# Substitutions in a minibinder against a Comamonas DUF3168 protein

The target is a DUF3168 domain-containing protein from Comamonas, and the sequence used may be just one domain of it.

Target sequence: MTVPFYRVAKASPAVLAVLGDPEPRIYPWGENDDEECAYPYVTFRTDLLPSNVLAGRACADEGQLSIDIWAQSDQSAKAVRDALRNAIELHCYINTIRDMGRDPSTRSYRISLDVSWWVRRT

Starting binder, 89 residues: SESVLFIKRKDFEKNREIILNIIREIVKEYPDTRFVEVDPKKTGPGIRLVPGARGIQMIEQRGPDEEAFEKIDEALEKAGIKALYETDN

Here is the predicted structure of the unmutated complex.
Amino acid sequence: MTVPFYRVAKASPAVLAVLGDPEPRIYPWGENDDEECAYPYVTFRTDLLPSNVLAGRACADEGQLSIDIWAQSDQSAKAVRDALRNAIELHCYINTIRDMGRDPSTRSYRISLDVSWWVRRT
Amino acid sequence: SESVLFIKRKDFEKNREIILNIIREIVKEYPDTRFVEVDPKKTGPGIRLVPGARGIQMIEQRGPDEEAFEKIDEALEKAGIKALYETDN
């Protein structure tokens, strides 16, 4: 299973500027586990949906990508949103961008993106 | 080219020697591929451990040897070690 979100985002200097260089703070599996992480950071989850229009040979799968931006301020969250959108918008359809405000359970600001991404089968 | 494997840190630490042995044995088959086990200041092409946060360990491949990295991914799967693979192809 491959959706190249991390690799596409990492190629953007604007993303590196807000999420860290050379390894941007972008993490799979949407988990907020046992370690503290520097803000801002991004988590993502993917589900691949096989194309039902593939007669005989598969050419691409549709990936549904849920991206969450976590930041200590609204301004920081929006800076990450803009950098990520600019980095990925030529590679996918951004279905929604939702400003979730301050999450009461984590007390951090969150912006969520729902994205449809086509992944070529290999 | 560039590729990455994401592994939950708990799984990596639990299976550290198994994972490292898999990498070392496969890399032997590819004379142009290097494995840099601990190098937070990594440079150049090769396969390397990349420190992470949020309970994630990364293994990163830069340079020509995607084939070796694909074999590592396959071997981790056979060993029952969950990893997420991304490539820029």
């Amino acid at each position: 299973m491959t959706v190249p979100f991390y690799r596409v985002a990492k190629a953007s200097p604007a993303v590196l500027a807000v999420l860290g260089d050379p390894e941007p703070r972008i993490y799979p599996w949407g988990e907020n586990d046992d370690e503290e992480c520097a803000y801002p950071y991004v988590t993502f989850r993917t589900d691949l949906l096989p194309s039902n229009v593939l007669a005989g040979r598969a050419c691409a799968d549709e990936g549904q990508l849920s991206i969450d931006i976590w930041a200590q301020s609204d301004q920081s969250a929006k800076a990450v949103r803009d950098a990520l959108r600019n980095a990925i918008e030529l590679h996918c359809y951004i279905n929604t961008i939702r400003d979730m405000g301050r999450d009461p359970s984590t007390r951090s600001y969150r912006i969520s993106l729902d994205v449809s991404w086509w992944v070529r089968r290999t | 080219s560039e590729s990455v494997l994401f592994i939950k840190r708990k799984d990596f630490e639990k299976n550290r020697e198994i994972i490292l042995n898999i990498i070392r044995e496969i890399v032997k088959e590819y004379p142009d591929t290097r494995f840099v086990e601990v190098d937070p200041k990594k440079t150049g092409p090769g396969i390397r451990l990349v420190p992470g946060a949020r309970g994630i360990q990364m293994i990163e491949q830069r340079g020509p040897d995607e084939e070796a990295f694909e074999k590592i991914d396959e071997a981790l799967e056979k060993a029952g070690i969950k990893a997420l693979y991304e490539t820029d192809n």

The site combines a helix bearing Tyr6, Arg7 and Lys10, a strand bearing Tyr27 and Pro28, and loops that include Glu23 and Trp29. The binder meets it with a four-stranded sheet and adjoining loops. All structures and outcomes here are computed predictions, with nothing measured. Each variant is made from the incumbent, the best design so far, and compared with it.

## G52L, Q57M and F69L

With G52L, Q57M and F69L, predicted binding is greatly improved. Gly52, in the binder's second strand, has no steady contact, whereas leucine reaches target Glu23 and Tyr27. Nearby, binder Arg54 gains a hydrogen bond to target Tyr41, and binder Met58 meets target Tyr6. Positions 57 and 69 make no steady contact before or after. Added nonpolar packing at 52 is a plausible explanation, though it is not isolated. This variant becomes the incumbent.

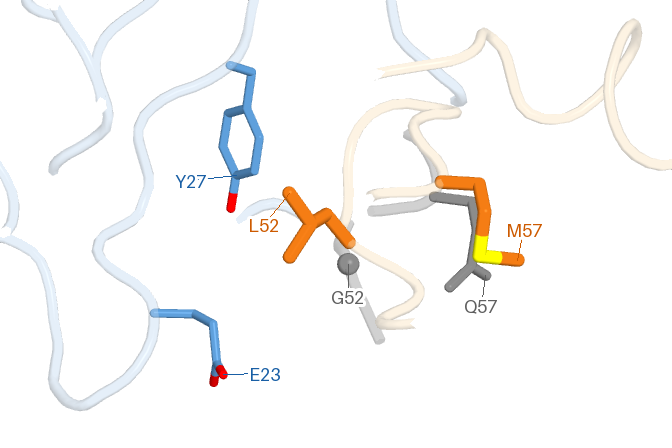
G52L and Q57M with target Glu23 and Tyr27; old side chains are gray, new ones orange and target residues blue. Dashes in these pictures mark polar contacts in a single prediction; the description keeps to bonds found in a majority of the models.

## L52I, R54E and E86L

Combining L52I, R54E and E86L gives a far poorer predicted binder, with no reliable pose. In the incumbent, the binder's loop residue Arg54 lies against target Tyr27, Asn32 and Tyr41, while its Glu86, in the fourth strand, hydrogen-bonds to the backbone of target Phe5, Tyr6 and Arg7. Leucine cannot make those bonds, and glutamate at 54 brings negative charge to an acidic loop. Either could matter, as could reshaping Leu52.

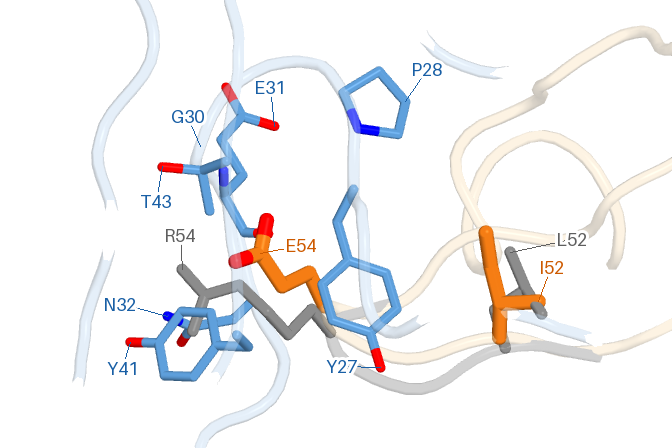
R54E and L52I laid onto the earlier pose, with target Tyr27, Asn32 and Tyr41.

## V4I, I56L and R62S

V4I, I56L and R62S together weaken the modelled interaction. Binder Ile4 adds target Arg7 to its Tyr6 contact, Leu56 adds target Tyr27 to Pro28 and Trp29, and Ser62 removes a positive charge near target Lys10. These look harmless and do not explain the result, although binder Glu86 does lose its bond to the target Phe5 backbone.

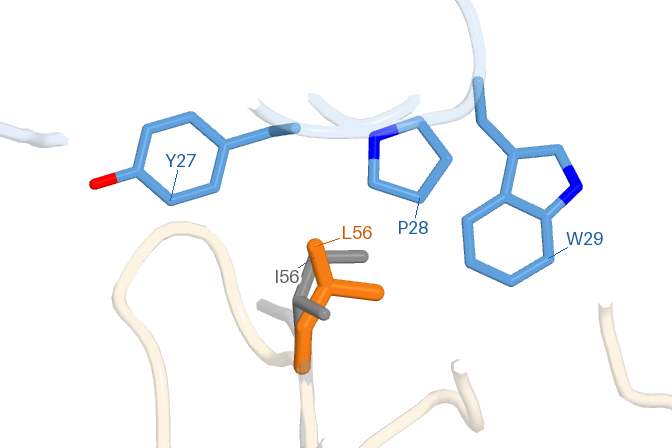
I56L with target Tyr27, Pro28 and Trp29.

## L52R, L84A and D88A

Predicted binding is reduced by L52R, L84A and D88A. Binder Arg52 keeps the contact with target Tyr27 and adds a salt bridge to Glu23 and a hydrogen bond to Tyr6. However, Ala84 in the fourth strand no longer reaches target Phe44, and Ala88 in the tail gives up the salt bridge to target Arg7. The losses from shortening these side chains may outweigh the new polar contacts.

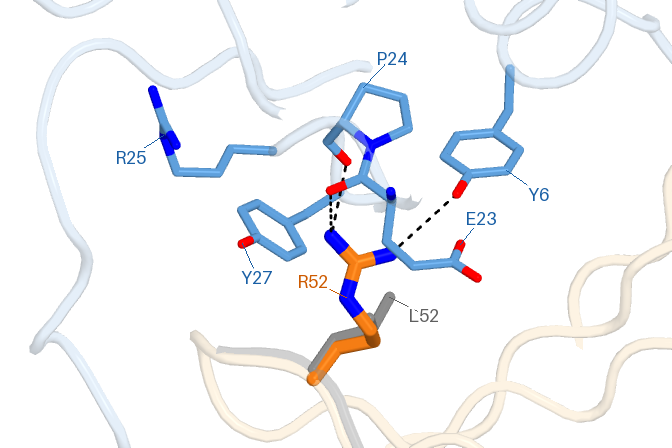
L52R with target Tyr6, Glu23 and Tyr27.

## E2D and Y85D

The pair E2D and Y85D makes the modelled interaction much weaker, and the binder cannot be placed with confidence. Its Glu2, in the first strand, pairs with target Lys10 in the incumbent, and a shorter aspartate might not reach. Binder Tyr85 bonds to target Thr2 through its backbone; aspartate is a poor strand former and could unsettle that edge of the sheet.

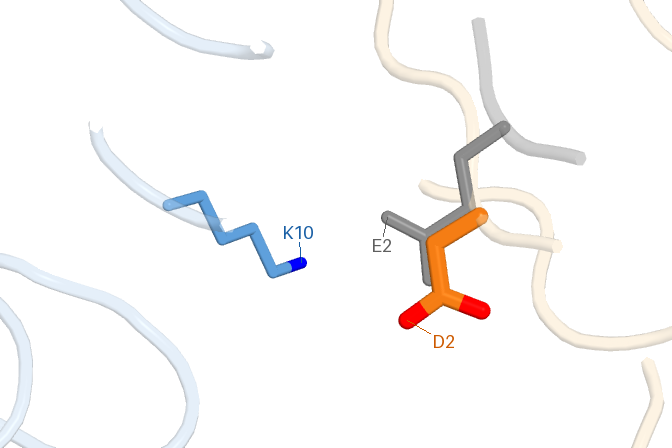
E2D with target Lys10.

## E2L, E60S and D88A

The variant with E2L, E60S and D88A is a much poorer predicted binder and has no dependable pose. In the incumbent, binder Glu2 and Glu60 form salt bridges with target Lys10, and Asp88 with target Arg7. Removing these acids together probably leaves the basic helix short of partners, but their separate roles are unresolved.

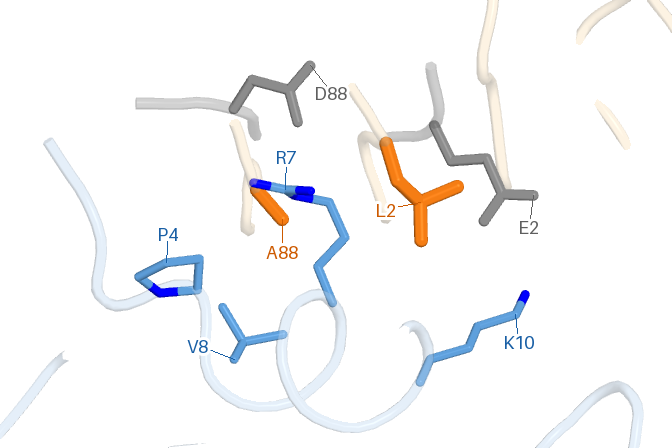
E2L and D88A laid onto the earlier pose, with target Arg7 and Lys10.

## E25D, T33S and R62K

After E25D, T33S and R62K, predicted binding is essentially unchanged. Binder positions 25, in the first helix, and 33, in a loop, have no steady target contact in either form. Lys62 keeps the positive charge but is no longer steadily close to target Lys10. These conservative substitutions are not carried forward.

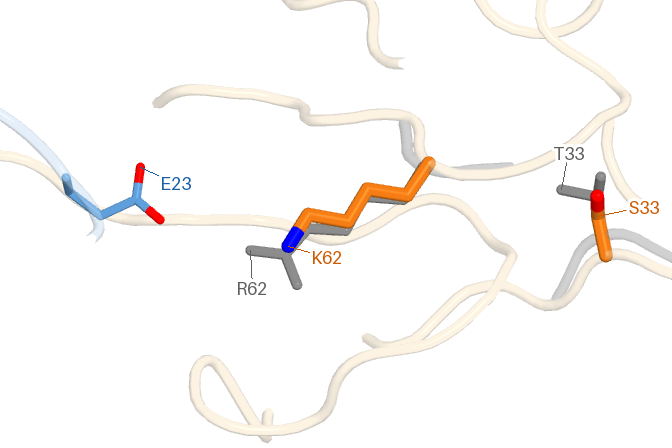
R62K and T33S with target Glu23.

## E2L and E29K

E2L with E29K yields a far better predicted binder. Position 2 trades its salt bridge for packing against target Lys10, presumably along the aliphatic stem, and its backbone bonds to target Arg7. Binder Thr87 gains contact with target Met1 and a main-chain hydrogen bond with Thr2, while binder Arg54 loses target Thr43. Position 29, in the first helix, has no steady contact either way, though its charge reversal could act indirectly.

This is the new incumbent. E2L also appeared alongside E60S and D88A, so that earlier decline more likely reflects losing one or both of those acids.

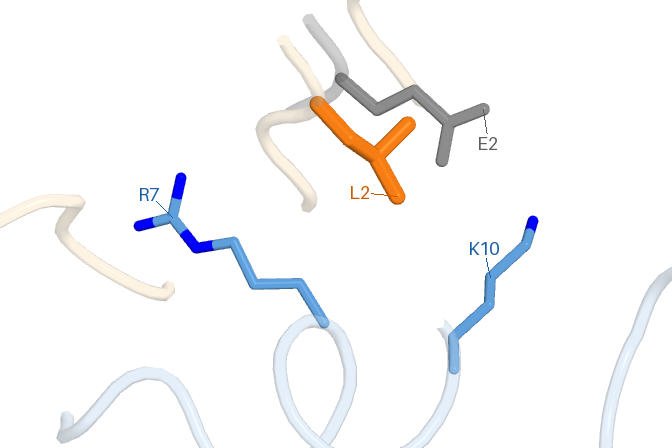
E2L with target Arg7 and Lys10.

## T87V and N89A

T87V and N89A leave the modelled interaction about the same. In the binder's tail, Val87 has threonine's shape and preserves both the contacts with target Met1 and Val119 and the main-chain bond to Thr2, so the hydroxyl appears dispensable. Position 89 swaps glancing contacts near the target's C-terminus for one with Pro4. The incumbent stays.

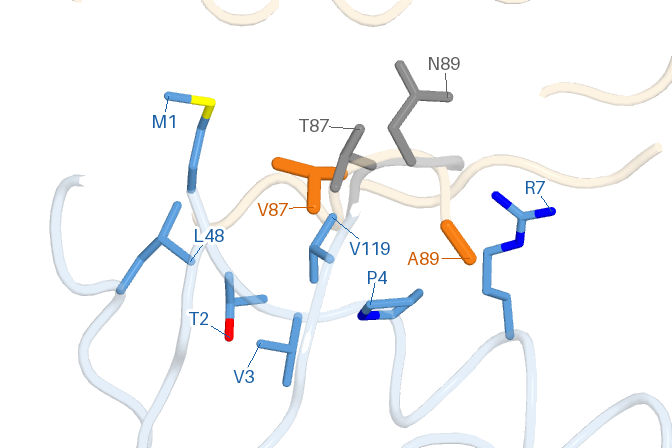
T87V and N89A with target Met1, Thr2, Pro4 and Val119.

## F6Y, K8E and E86D

With F6Y, K8E and E86D, predicted binding is sharply reduced and the pose becomes uncertain. In the incumbent's first strand, Phe6 sits among target Tyr6, Pro28 and Trp29, and Lys8 lies against Trp29. The substitutions add a hydroxyl to that largely nonpolar patch and put negative charge beside the tryptophan. Binder Asp86 may also be too short to reach the backbone at the start of the target helix.

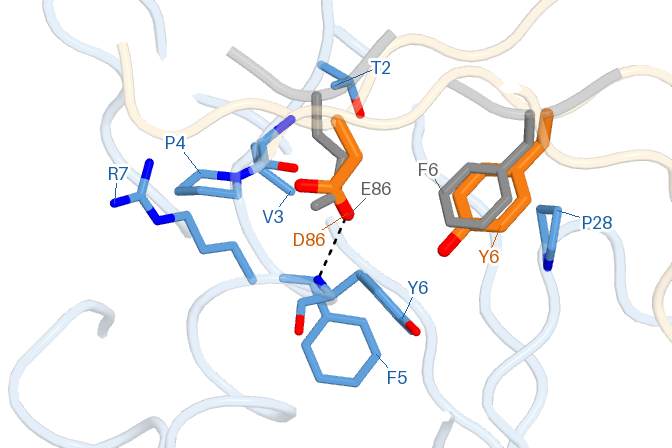
E86D and F6Y with target Phe5, Tyr6, Arg7 and Pro28.

## F6W and I56Q

F6W plus I56Q makes a poorer predicted binder. Binder Trp6 keeps phenylalanine's partners and adds target Phe44, while Gln56, in the third strand, still touches target Pro28 and Trp29. The contacts therefore give no clear explanation. A polar amide may suit those rings less well than isoleucine, or the larger indole may fit awkwardly.

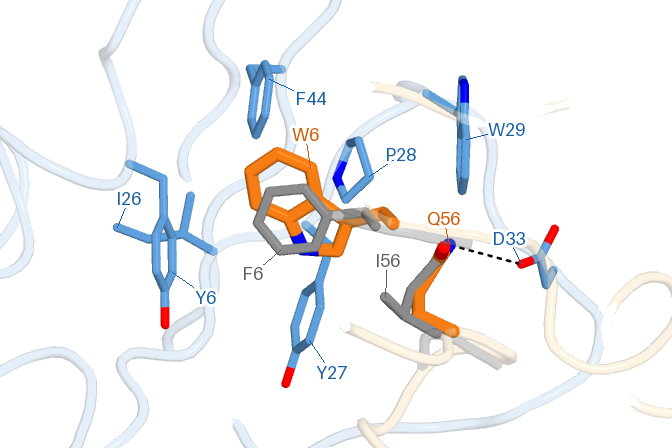
F6W and I56Q with target Tyr6, Pro28, Trp29 and Phe44.

## V50Y, E60R and E70A

The modelled interaction gets much weaker with V50Y, E60R and E70A. Binder Arg60 gains a salt bridge to target Glu23, but now faces target Lys10 with like charge. Tyr50 loses valine's contact with Glu23, as does neighbouring Leu52, and position 70 in the second helix has no steady contact. One reading is that Lys10 is the more valuable partner for position 60, though the bulk at 50 may also contribute.

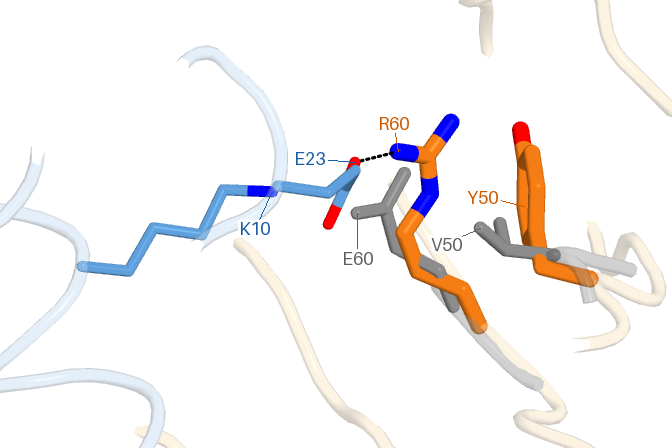
E60R and V50Y with target Lys10 and Glu23.

## L2F and K8E

L2F and K8E greatly reduce predicted binding. The binder shifts, and its Phe2 meets target Tyr6 in place of Arg7 and Lys10. Binder Glu8 loses the contact with target Trp29, and Leu52 and Arg54 lose target Glu23 and Asn32, respectively. Both variants containing K8E fare badly, consistent with a preference for lysine beside the tryptophan, but neither tests it alone.

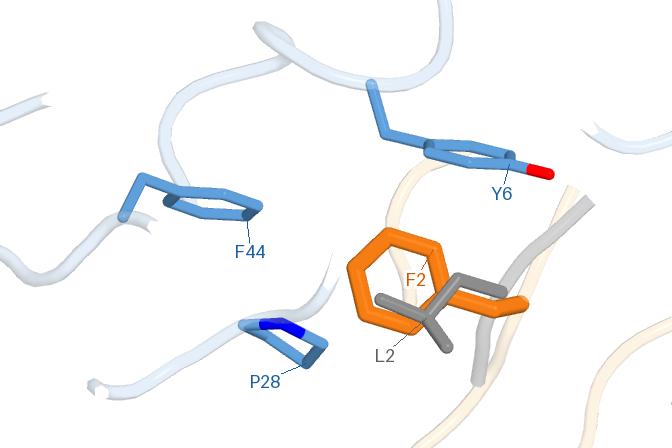
L2F with target Tyr6, Pro28 and Phe44, the old binder laid onto the new pose.

## F6L, A53N and T87S

The combination F6L, A53N and T87S is a far poorer predicted binder, without a trustworthy pose. Leucine removes the binder's ring from the patch around target Tyr6 and Trp29. Asparagine brings a larger, polar group to where Ala53 touches target Tyr27, and serine trims the side chain that meets target Met1 and Val119. Each could loosen the packing.

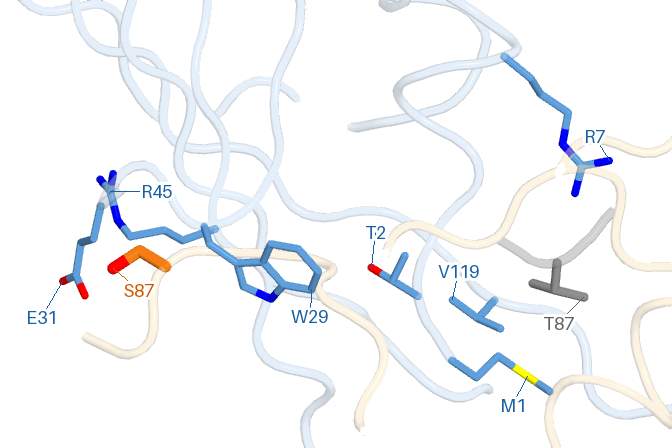
T87S laid onto the earlier pose, with target Met1, Thr2 and Val119.

## F6V, R54I and G55Y

Predicted binding drops steeply with F6V, R54I and G55Y, and no convincing pose emerges. Valine is much smaller than binder Phe6, and isoleucine lacks Arg54's reach toward target Tyr27 and Tyr41. The incumbent's loop also bonds through its backbone to target Asn32 and Glu35, in a conformation that may depend on glycine at 55.

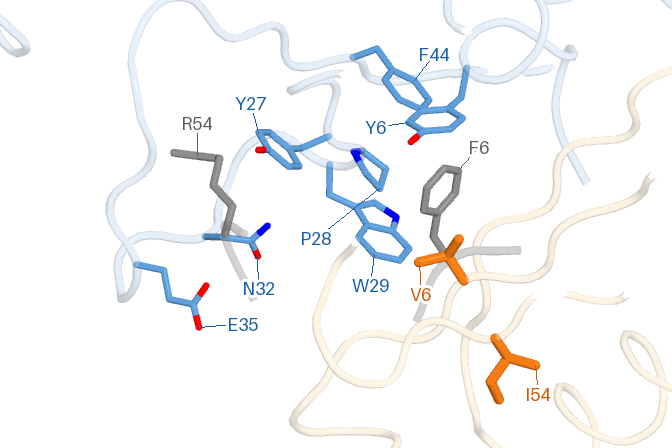
R54I and F6V laid onto the earlier pose, with target Tyr6, Tyr27, Trp29 and Asn32.

## I56P and M58R

I56P and M58R weaken the modelled interaction greatly, leaving the binder's placement unresolved. In the incumbent's third strand, Ile56 covers target Pro28 and Trp29, and Met58 touches target Tyr6. Proline removes a backbone amide hydrogen and may distort the strand, while arginine introduces charge into nonpolar packing.

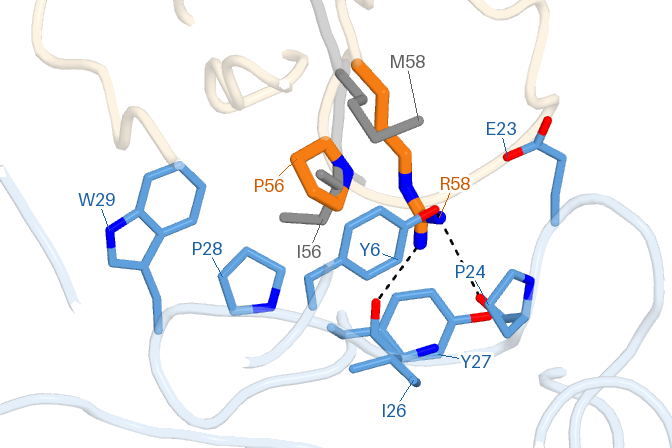
M58R and I56P with target Tyr6, Pro28 and Trp29.

## What the predictions favor

The best design carries E2L, E29K, G52L, Q57M and F69L. It is a far better predicted binder than the start, with a confidently modelled interface.

Final sequence: SLSVLFIKRKDFEKNREIILNIIREIVKKYPDTRFVEVDPKKTGPGIRLVPLARGIMMIEQRGPDEEALEKIDEALEKAGIKALYETDN

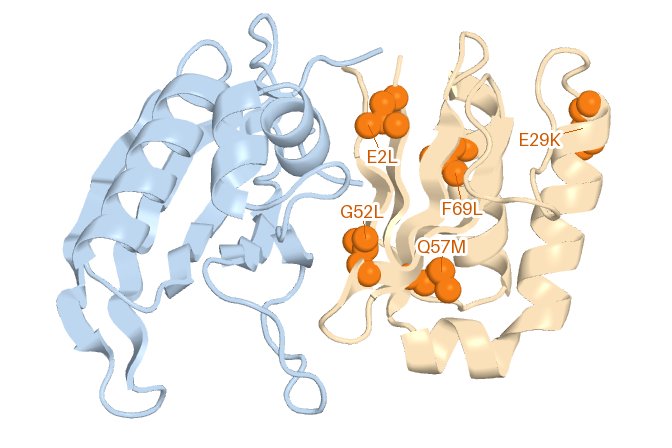
The final complex, target pale blue and binder pale orange, with side chains that differ from the start as orange spheres.

Because the substitutions come in groups, preferences at single positions are inferences. The predictions favor a nonpolar centre, with binder Val4, Phe6, Ile56, Met58 and Leu84 covering target Tyr6, Pro28 and Trp29. At its margins they favor leucine at 52 against target Glu23 and Tyr27, and leucine at 2 against target Lys10.

Around that centre, the favored binder keeps Glu86 bonded to the backbone at the start of the target helix, with Glu60 and Asp88 paired to target Lys10 and Arg7. It also keeps Lys8 beside target Trp29, and Arg54 and Gly55 at the acidic loop. Binder residues 85 and 87 pair with the backbone of target Thr2, and either threonine or valine serves at 87.

The changes to avoid are those found in poorer predicted binders: replacing Phe6 or Arg54, shortening or neutralizing Glu86, reversing the charge at 8 or 60, and putting polar residues or proline into the nonpolar centre. A new salt bridge to target Glu23 does not rescue either variant that gains one at the cost of existing contacts.